Scientist: The target is an MPN domain-containing protein from Alphaproteobacteria. Its site combines helical residues with neighbouring strands and loops, and the binder is a nanobody, numbered sequentially along its chain.

Target: MKIEVSSNVVSMLLGEAQAAYPSECCGILLGTGARIVEARAARNVHDAPEQHFEIDPQALVDAHRAARQGGLQVLGYYHSHPNGLARPSSTDRAQAARDGSVWAIITADRITLWRSGDAGFEALPYEVAPR

Starting nanobody: EVQLVESGGGTVQPGGSLRLSCEVSGTGFSIIGMGWDRQAPGKQRELVATILASGDTTYADSVKGRFAISRDKDKNTVYLEMNNLKPEDTAVYYCDVLVRFVGKSLPDLSWGQGTQVTVSS

Here is the predicted structure of the unmutated complex.
Amino acid sequence: MKIEVSSNVVSMLLGEAQAAYPSECCGILLGTGARIVEARAARNVHDAPEQHFEIDPQALVDAHRAARQGGLQVLGYYHSHPNGLARPSSTDRAQAARDGSVWAIITADRITLWRSGDAGFEALPYEVAPR
Amino acid sequence: EVQLVESGGGTVQPGGSLRLSCEVSGTGFSIIGMGWDRQAPGKQRELVATILASGDTTYADSVKGRFAISRDKDKNTVYLEMNNLKPEDTAVYYCDVLVRFVGKSLPDLSWGQGTQVTVSS
Repeated sequence: MKIEVSSNVVSMLLGEAQAAYPSECCGILLGTGARIVEARAARNVHDAPEQHFEIDPQALVDAHRAARQGGLQVLGYYHSHPNGLARPSSTDRAQAARDGSVWAIITADRITLWRSGDAGFEALPYEVAPR
Repeated sequence: EVQLVESGGGTVQPGGSLRLSCEVSGTGFSIIGMGWDRQAPGKQRELVATILASGDTTYADSVKGRFAISRDKDKNTVYLEMNNLKPEDTAVYYCDVLVRFVGKSLPDLSWGQGTQVTVSS
């Protein structure tokens, strides 16, 4: 199944990663089915934000309660890698459950998507959709 | 699995007070946050209050200063103290909890059956 990412999400993610540098930005990917139509920025509440991330629990609660009310579904998460690594780090692999969630990793110049599956993180091809 | 039991609802006159309780039970998860929603007849469900595992709280503007959310970590129980109740507070109140099950990366929201609060003279 092919993932689509709205162009406004791409712009938002790249901009947020740039603004957060040298800290990791993070947040929540929202949409329906295979379409990511919104990224919701969250504070990185980790004590060491230049090397790690932890999504603000309030953002998690808010997104899941909104989805219950018929809003966009939580499809996964994102964070940036200020060091330029355009793939999941060893820490990312240790944190992710093998539940099929989507992870977006942002570097200064690109975004890569990954599915957290039984074989670990698998690269997830995507297309950028207008709007 | 996660089980939630609400109690403490009832009928009260305007200006009165009620205390809602919600006991959360089950194993195999950690709690990210707990809270209360409400749904009045003919209206959409709205958020009332949240308390995070850290103890941080948030409130809807319509209840700020009148309602207080708190948690008893020993009993896994969340409370909603409702003071200066108004007719517009009449609703079914639902306890909810956002949990992370062992072995899952996405959290899951659970809620109870609800308890009726009626404010009428």

Colleague: None of these binders has been made or tested; all structures and outcomes are predictions. Each variant is compared with the template, the best design so far.

Scientist: Nanobody I32, in CDR1, rests against target P57. Judge I32R: does binding drop?

Colleague: Yes, it is predicted to drop. No reliable pose emerges. A long, charged arginine probably suits proline's nonpolar ring poorly.

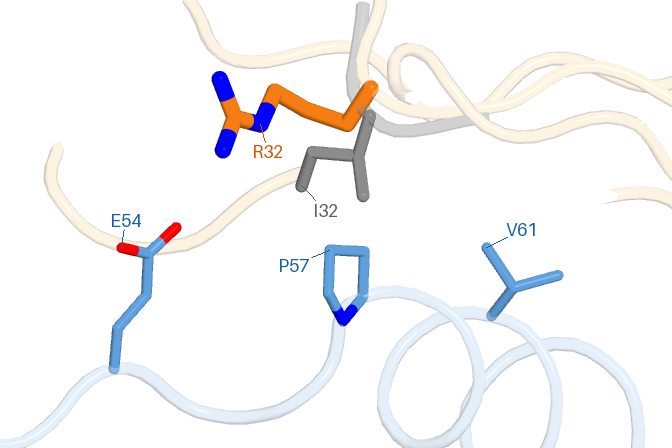
I32R overlaid on the template's pose near target E54, P57 and V61, with the old side chain gray, the new orange and target residues blue. Dashes in these pictures mark polar contacts in a single prediction; the discussion ignores those that don't recur across predictions.

Scientist: In CDR3, R100 grazes target L60, and P107 grazes target H64 and Y77. Is R100F with P107L better, worse or the same?

Colleague: Worse, by prediction. The nanobody finds no convincing placement, and this pair alone cannot show which edit is responsible.

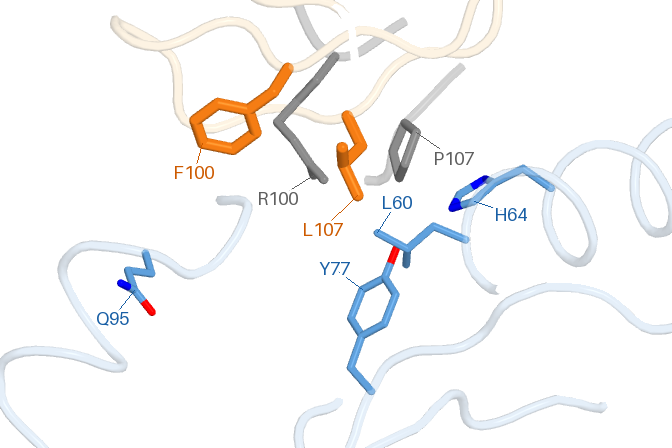
R100F and P107L near target L60, H64, Y77 and Q95.

Scientist: CDR3's L106 lies against target Y77. Is binding gained or reduced with L106R and P107L together?

Colleague: Gained, in the model, so this becomes the template. R106 meets target D99, while L107 packs against target L60 and H64. Both fuller nonpolar contact and a positive group near aspartate could contribute.

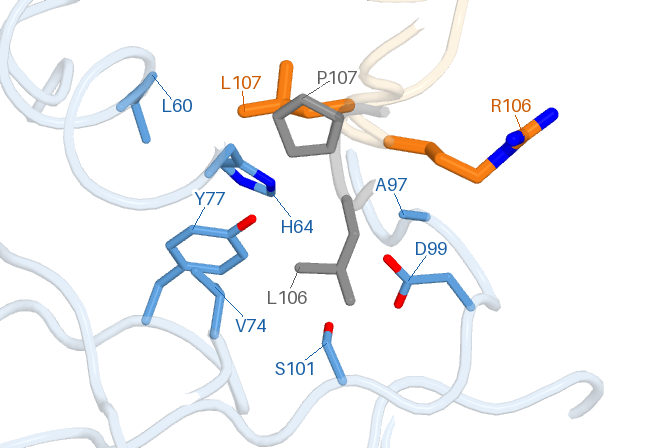
L106R and P107L near target L60, H64, Y77 and D99.

Scientist: R106 now touches target D99, and CDR3's L109 lies along target R65 and R68. Is R106L with L109W affinity-enhancing or affinity-reducing?

Colleague: Expected to be strongly reducing, with no dependable pose. Tryptophan may crowd the target arginines, but losing R106 could also matter.

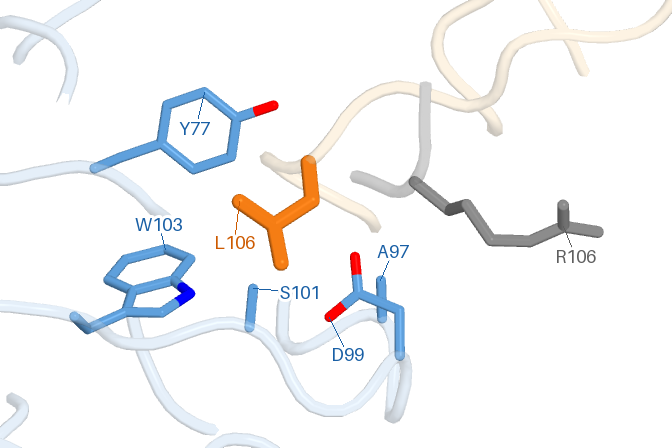
The R106L edit near target Y77, A97, D99 and S101.

Scientist: CDR3's S105 hydrogen-bonds to the backbone of target Q95. Would you estimate that S105N strengthens, weakens or preserves binding?

Colleague: Strengthens, by this estimate, and the template takes it on. N105 makes a backbone-to-backbone hydrogen bond with target Q95 and packs against target W103, which may seat the loop more securely.

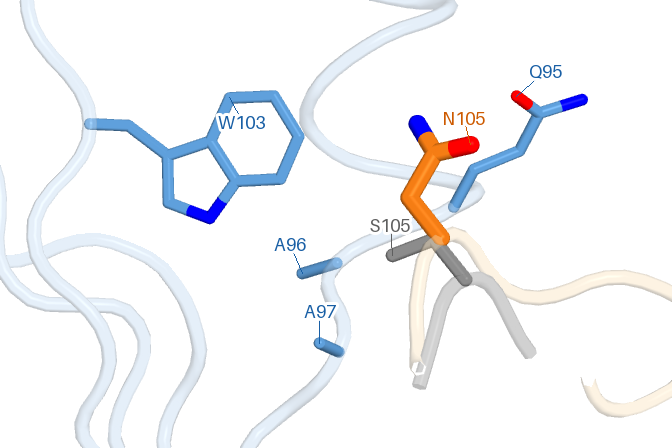
S105N near target Q95, A96, A97 and W103.

Scientist: I32 contacts target P57, and L107 contacts target L60, H64 and Y77. Can I32L with L107D be regarded as beneficial?

Colleague: No, it is predicted to be highly detrimental, leaving no credible pose. Burying aspartate against a largely nonpolar patch is plausibly costly, though reshaping residue 32 may contribute.

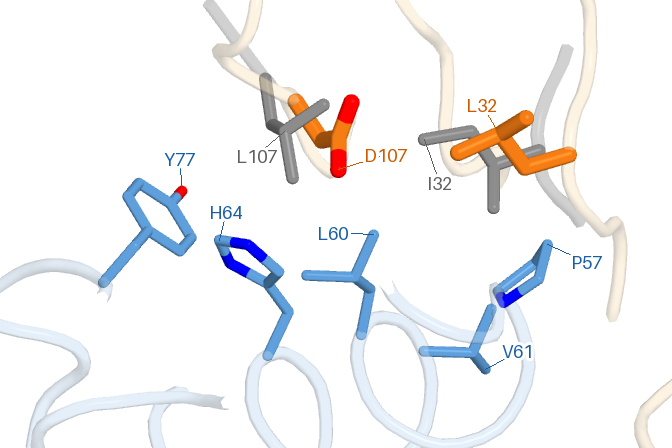
I32L and L107D near target P57, L60, H64 and Y77.

Scientist: N105 engages target Q95 and W103, while R106 touches target A97 and D99. Judge N105S with R106L: does binding drop?

Colleague: Yes, computed binding drops. S105 hydrogen-bonds with target Y77, A97 and D99, and L106 meets target Y77, D99 and S101. However, the bond to target Q95 disappears, as do contacts from nanobody W36 and D96 to target R65. The rearrangement apparently costs more than it returns.

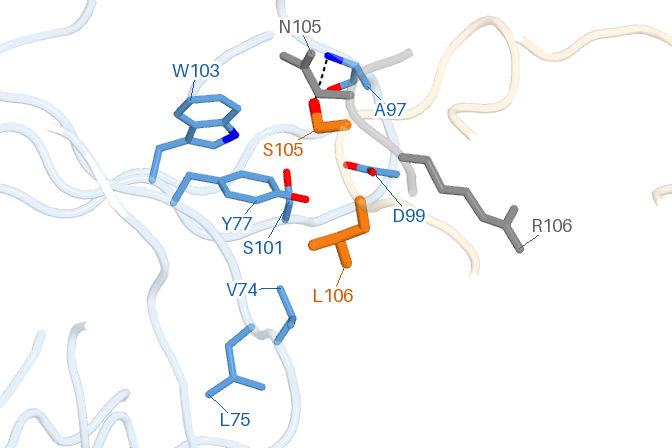
N105S and R106L near target Y77, A97, D99 and W103, with the template overlaid on the variant's pose.

Scientist: CDR3's K104 only brushes target Q95 and A96. Is K104W better, worse or the same?

Colleague: Predicted to be worse. The tryptophan merely skims target A96, A97 and R98, while neighbouring N105 loses its hold on target Q95 and W103. The bulk seems to disturb the loop for little return.

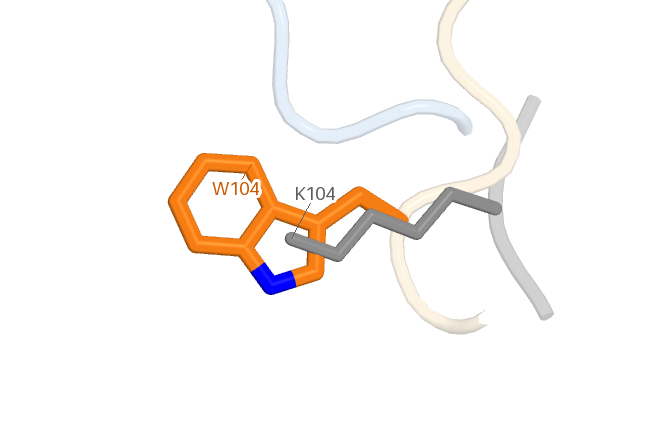
K104W, with the template overlaid on the variant's pose and no target residue close enough to draw.

Scientist: In CDR2, T58 makes slight contact with target Q58. Is binding gained or reduced with T58Y?

Colleague: Sharply reduced, the model says, and no pose is trustworthy. So slight an original contact doesn't explain that; perhaps the ring lacks room.

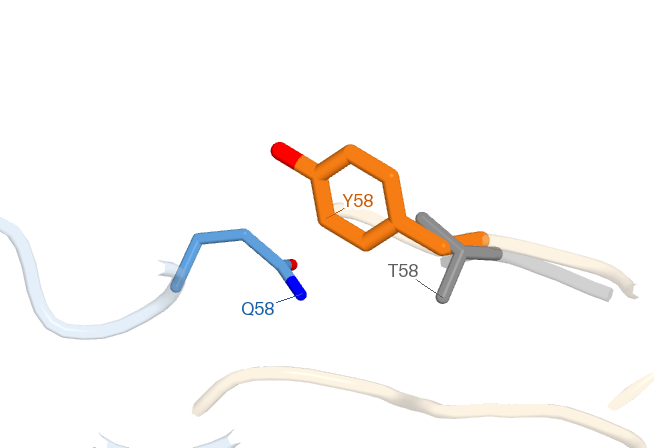
Nanobody T58Y near target Q58.

Scientist: Back to N105, which sits against target Q95 and W103. Is N105K affinity-enhancing or affinity-reducing?

Colleague: Expected to be reducing. Yet lysine keeps both contacts and reaches target F53, nanobody R100 gains a salt bridge to target E54, and K104 bonds to target A94's backbone. The contacts don't explain the loss.

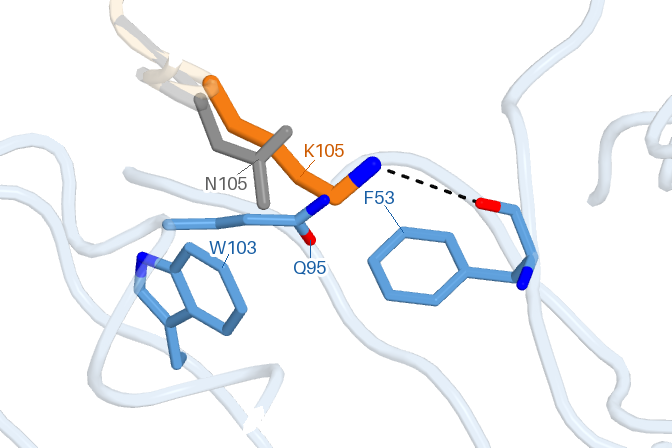
N105K near target F53, Q95 and W103.

Scientist: R106 lies against target A97 and D99. Does R106L alone strengthen, weaken or preserve binding?

Colleague: Weakens, by this estimate. Leucine turns to target Y77 and S101, with a backbone hydrogen bond to target D99, and N105 loses its backbone bond to target Q95. That suggests leucine seats the loop less favorably.

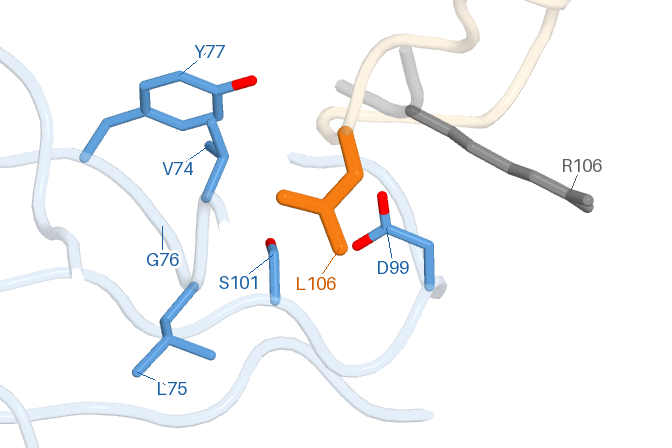
R106L near target Y77, D99 and S101, with the template overlaid on the variant's pose.

Scientist: Can I32F, replacing the isoleucine against target P57, be regarded as beneficial?

Colleague: No, it is predicted to be very detrimental, with no settled pose. Since both arginine and phenylalanine fare poorly here, size and shape probably matter beyond being nonpolar.

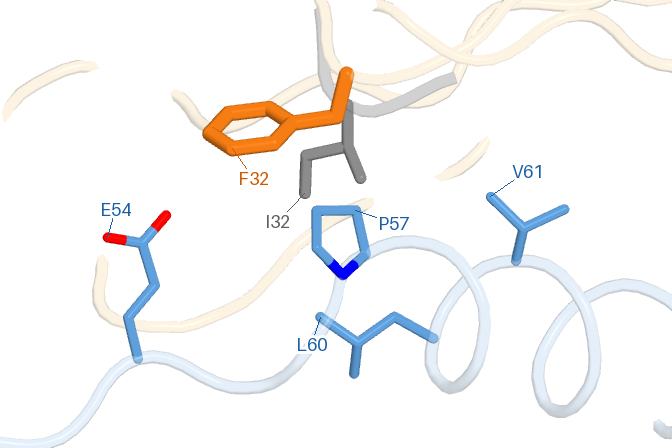
I32F near target E54, P57, L60 and V61.

Scientist: L107 packs against target L60, H64 and Y77. Judge L107W: does binding drop?

Colleague: No, predicted binding climbs substantially, making this the template. Tryptophan keeps target L60 and Y77 and trades target H64 for W103. Its broad ring likely fills this aromatic, nonpolar patch more completely. N105 also adds a hydrogen bond to target Q95, although K104 now approaches the like-charged target R98.

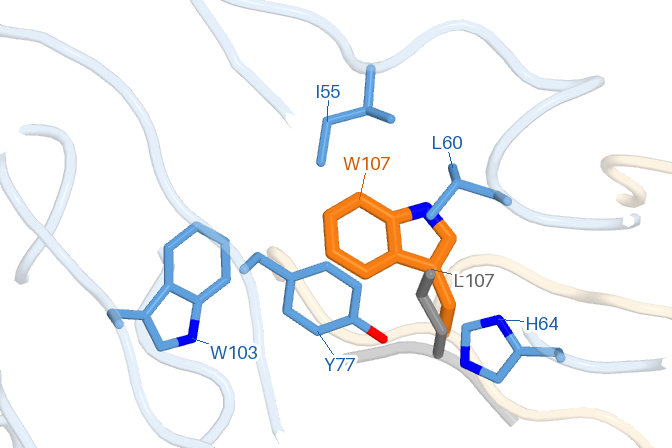
L107W near target I55, L60, H64, Y77 and W103.

Scientist: CDR1's G35 hardly reaches target R65, and CDR2's L52 rests on target Q58 and V61. Is G35E with L52N better, worse or the same?

Colleague: Much worse, by prediction. E35 forms a salt bridge with target R65, but N52 has no stable contact. Framework W36 and A49 lose their backbone bonds to target R65, and L47 loses target Q69. Either diverting that arginine or removing leucine's packing could be responsible.

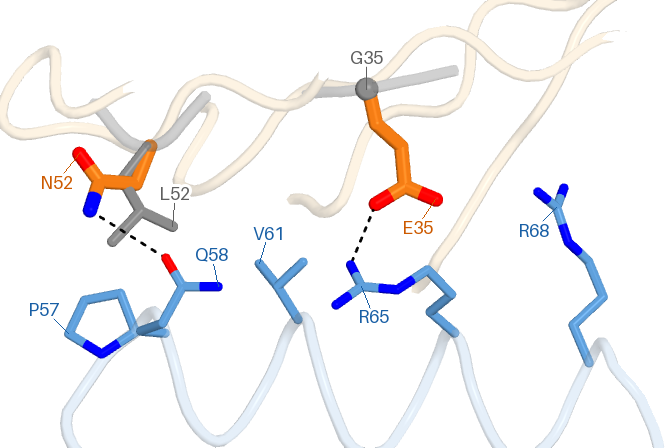
G35E and L52N near target Q58, V61, R65 and R68.

Scientist: R106 still contacts target A97 and D99. Is binding gained or reduced with R106W?

Colleague: Neither; it is about unchanged in the model, so R106 stays. Tryptophan covers target A97, R98 and D99, suggesting that positive charge is dispensable here.

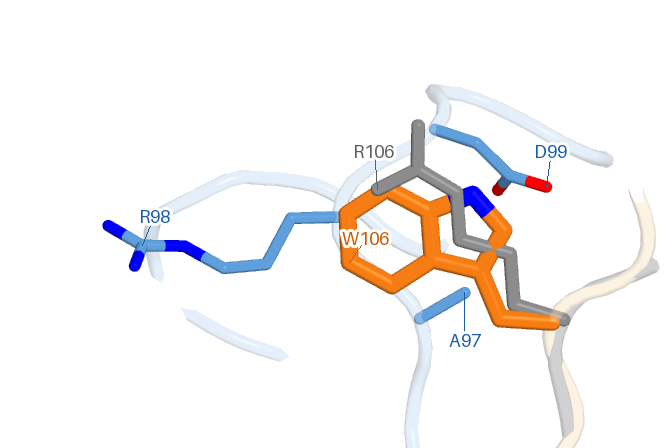
R106W near target A97, R98 and D99.

Scientist: CDR3's D96 forms salt bridges with target R65 and R68. Is D96E affinity-enhancing or affinity-reducing?

Colleague: Expected to be reducing. Glutamate bridges only to target R65. Framework D37 also switches from target R68 to R65, and W36 loses its backbone bond. Despite new hydrogen bonds elsewhere, the extra length seems to upset an arrangement serving both arginines.

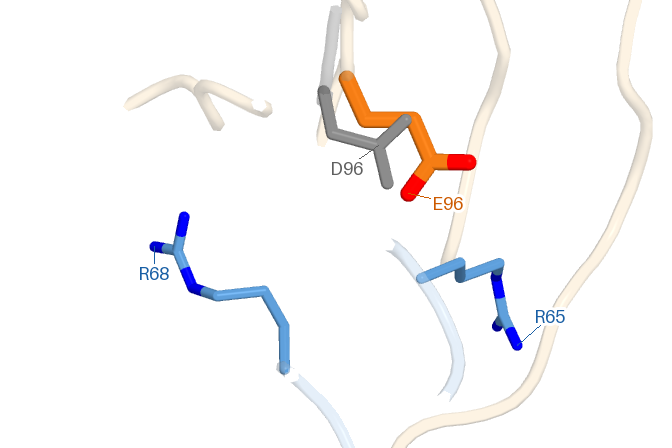
D96E near target R65 and R68.

Scientist: And R106K, again replacing the arginine against target A97 and D99: does it strengthen, weaken or preserve binding?

Colleague: Roughly preserves it, by this estimate, and the template stands. Lysine touches only target A97. Arginine, tryptophan and lysine all reach that residue and leucine does not, so it may matter more than pairing with target D99.

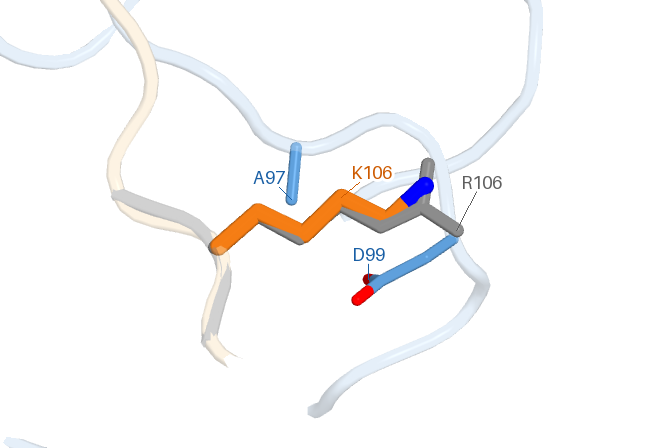
R106K near target A97 and D99.

Scientist: Which design is best overall?

Colleague: The one carrying S105N, L106R and P107W, all in CDR3. It is predicted to bind far better than the start, with a confidently modelled interface.

Final nanobody: EVQLVESGGGTVQPGGSLRLSCEVSGTGFSIIGMGWDRQAPGKQRELVATILASGDTTYADSVKGRFAISRDKDKNTVYLEMNNLKPEDTAVYYCDVLVRFVGKNRWDLSWGQGTQVTVSS

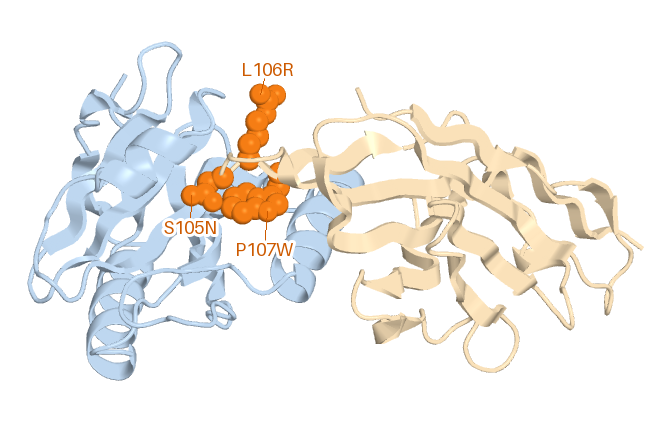
The final complex, with the target pale blue, the nanobody pale orange and side chains differing from the start as orange spheres.

Scientist: What does this target want from a binder?

Colleague: The predictions favor a large aromatic at nanobody position 107, against target L60, Y77 and W103. Beside it, they favor asparagine at 105, bonding to target Q95, and arginine, lysine or tryptophan at 106, reaching target A97.

They also favor keeping the contacts along the target's helix. Nanobody I32, L52 and L98 supply aliphatic packing across target P57, Q58, L60, V61 and H64. Short acidic side chains at nanobody 37 and 96 serve target R65 and R68, supported by hydrogen bonds from W36, A49 and T50 and packing from L47, L109 and W111.

They disfavor arginine or phenylalanine at nanobody 32, bulky rings at 58 and 104, lysine at 105, leucine at 106 and glutamate at 96. Acids at 35 or 107 and tryptophan at 109 are suspect, though seen only in paired edits. An added salt bridge or hydrogen bond is no guarantee of better predicted binding, especially when existing contacts give way.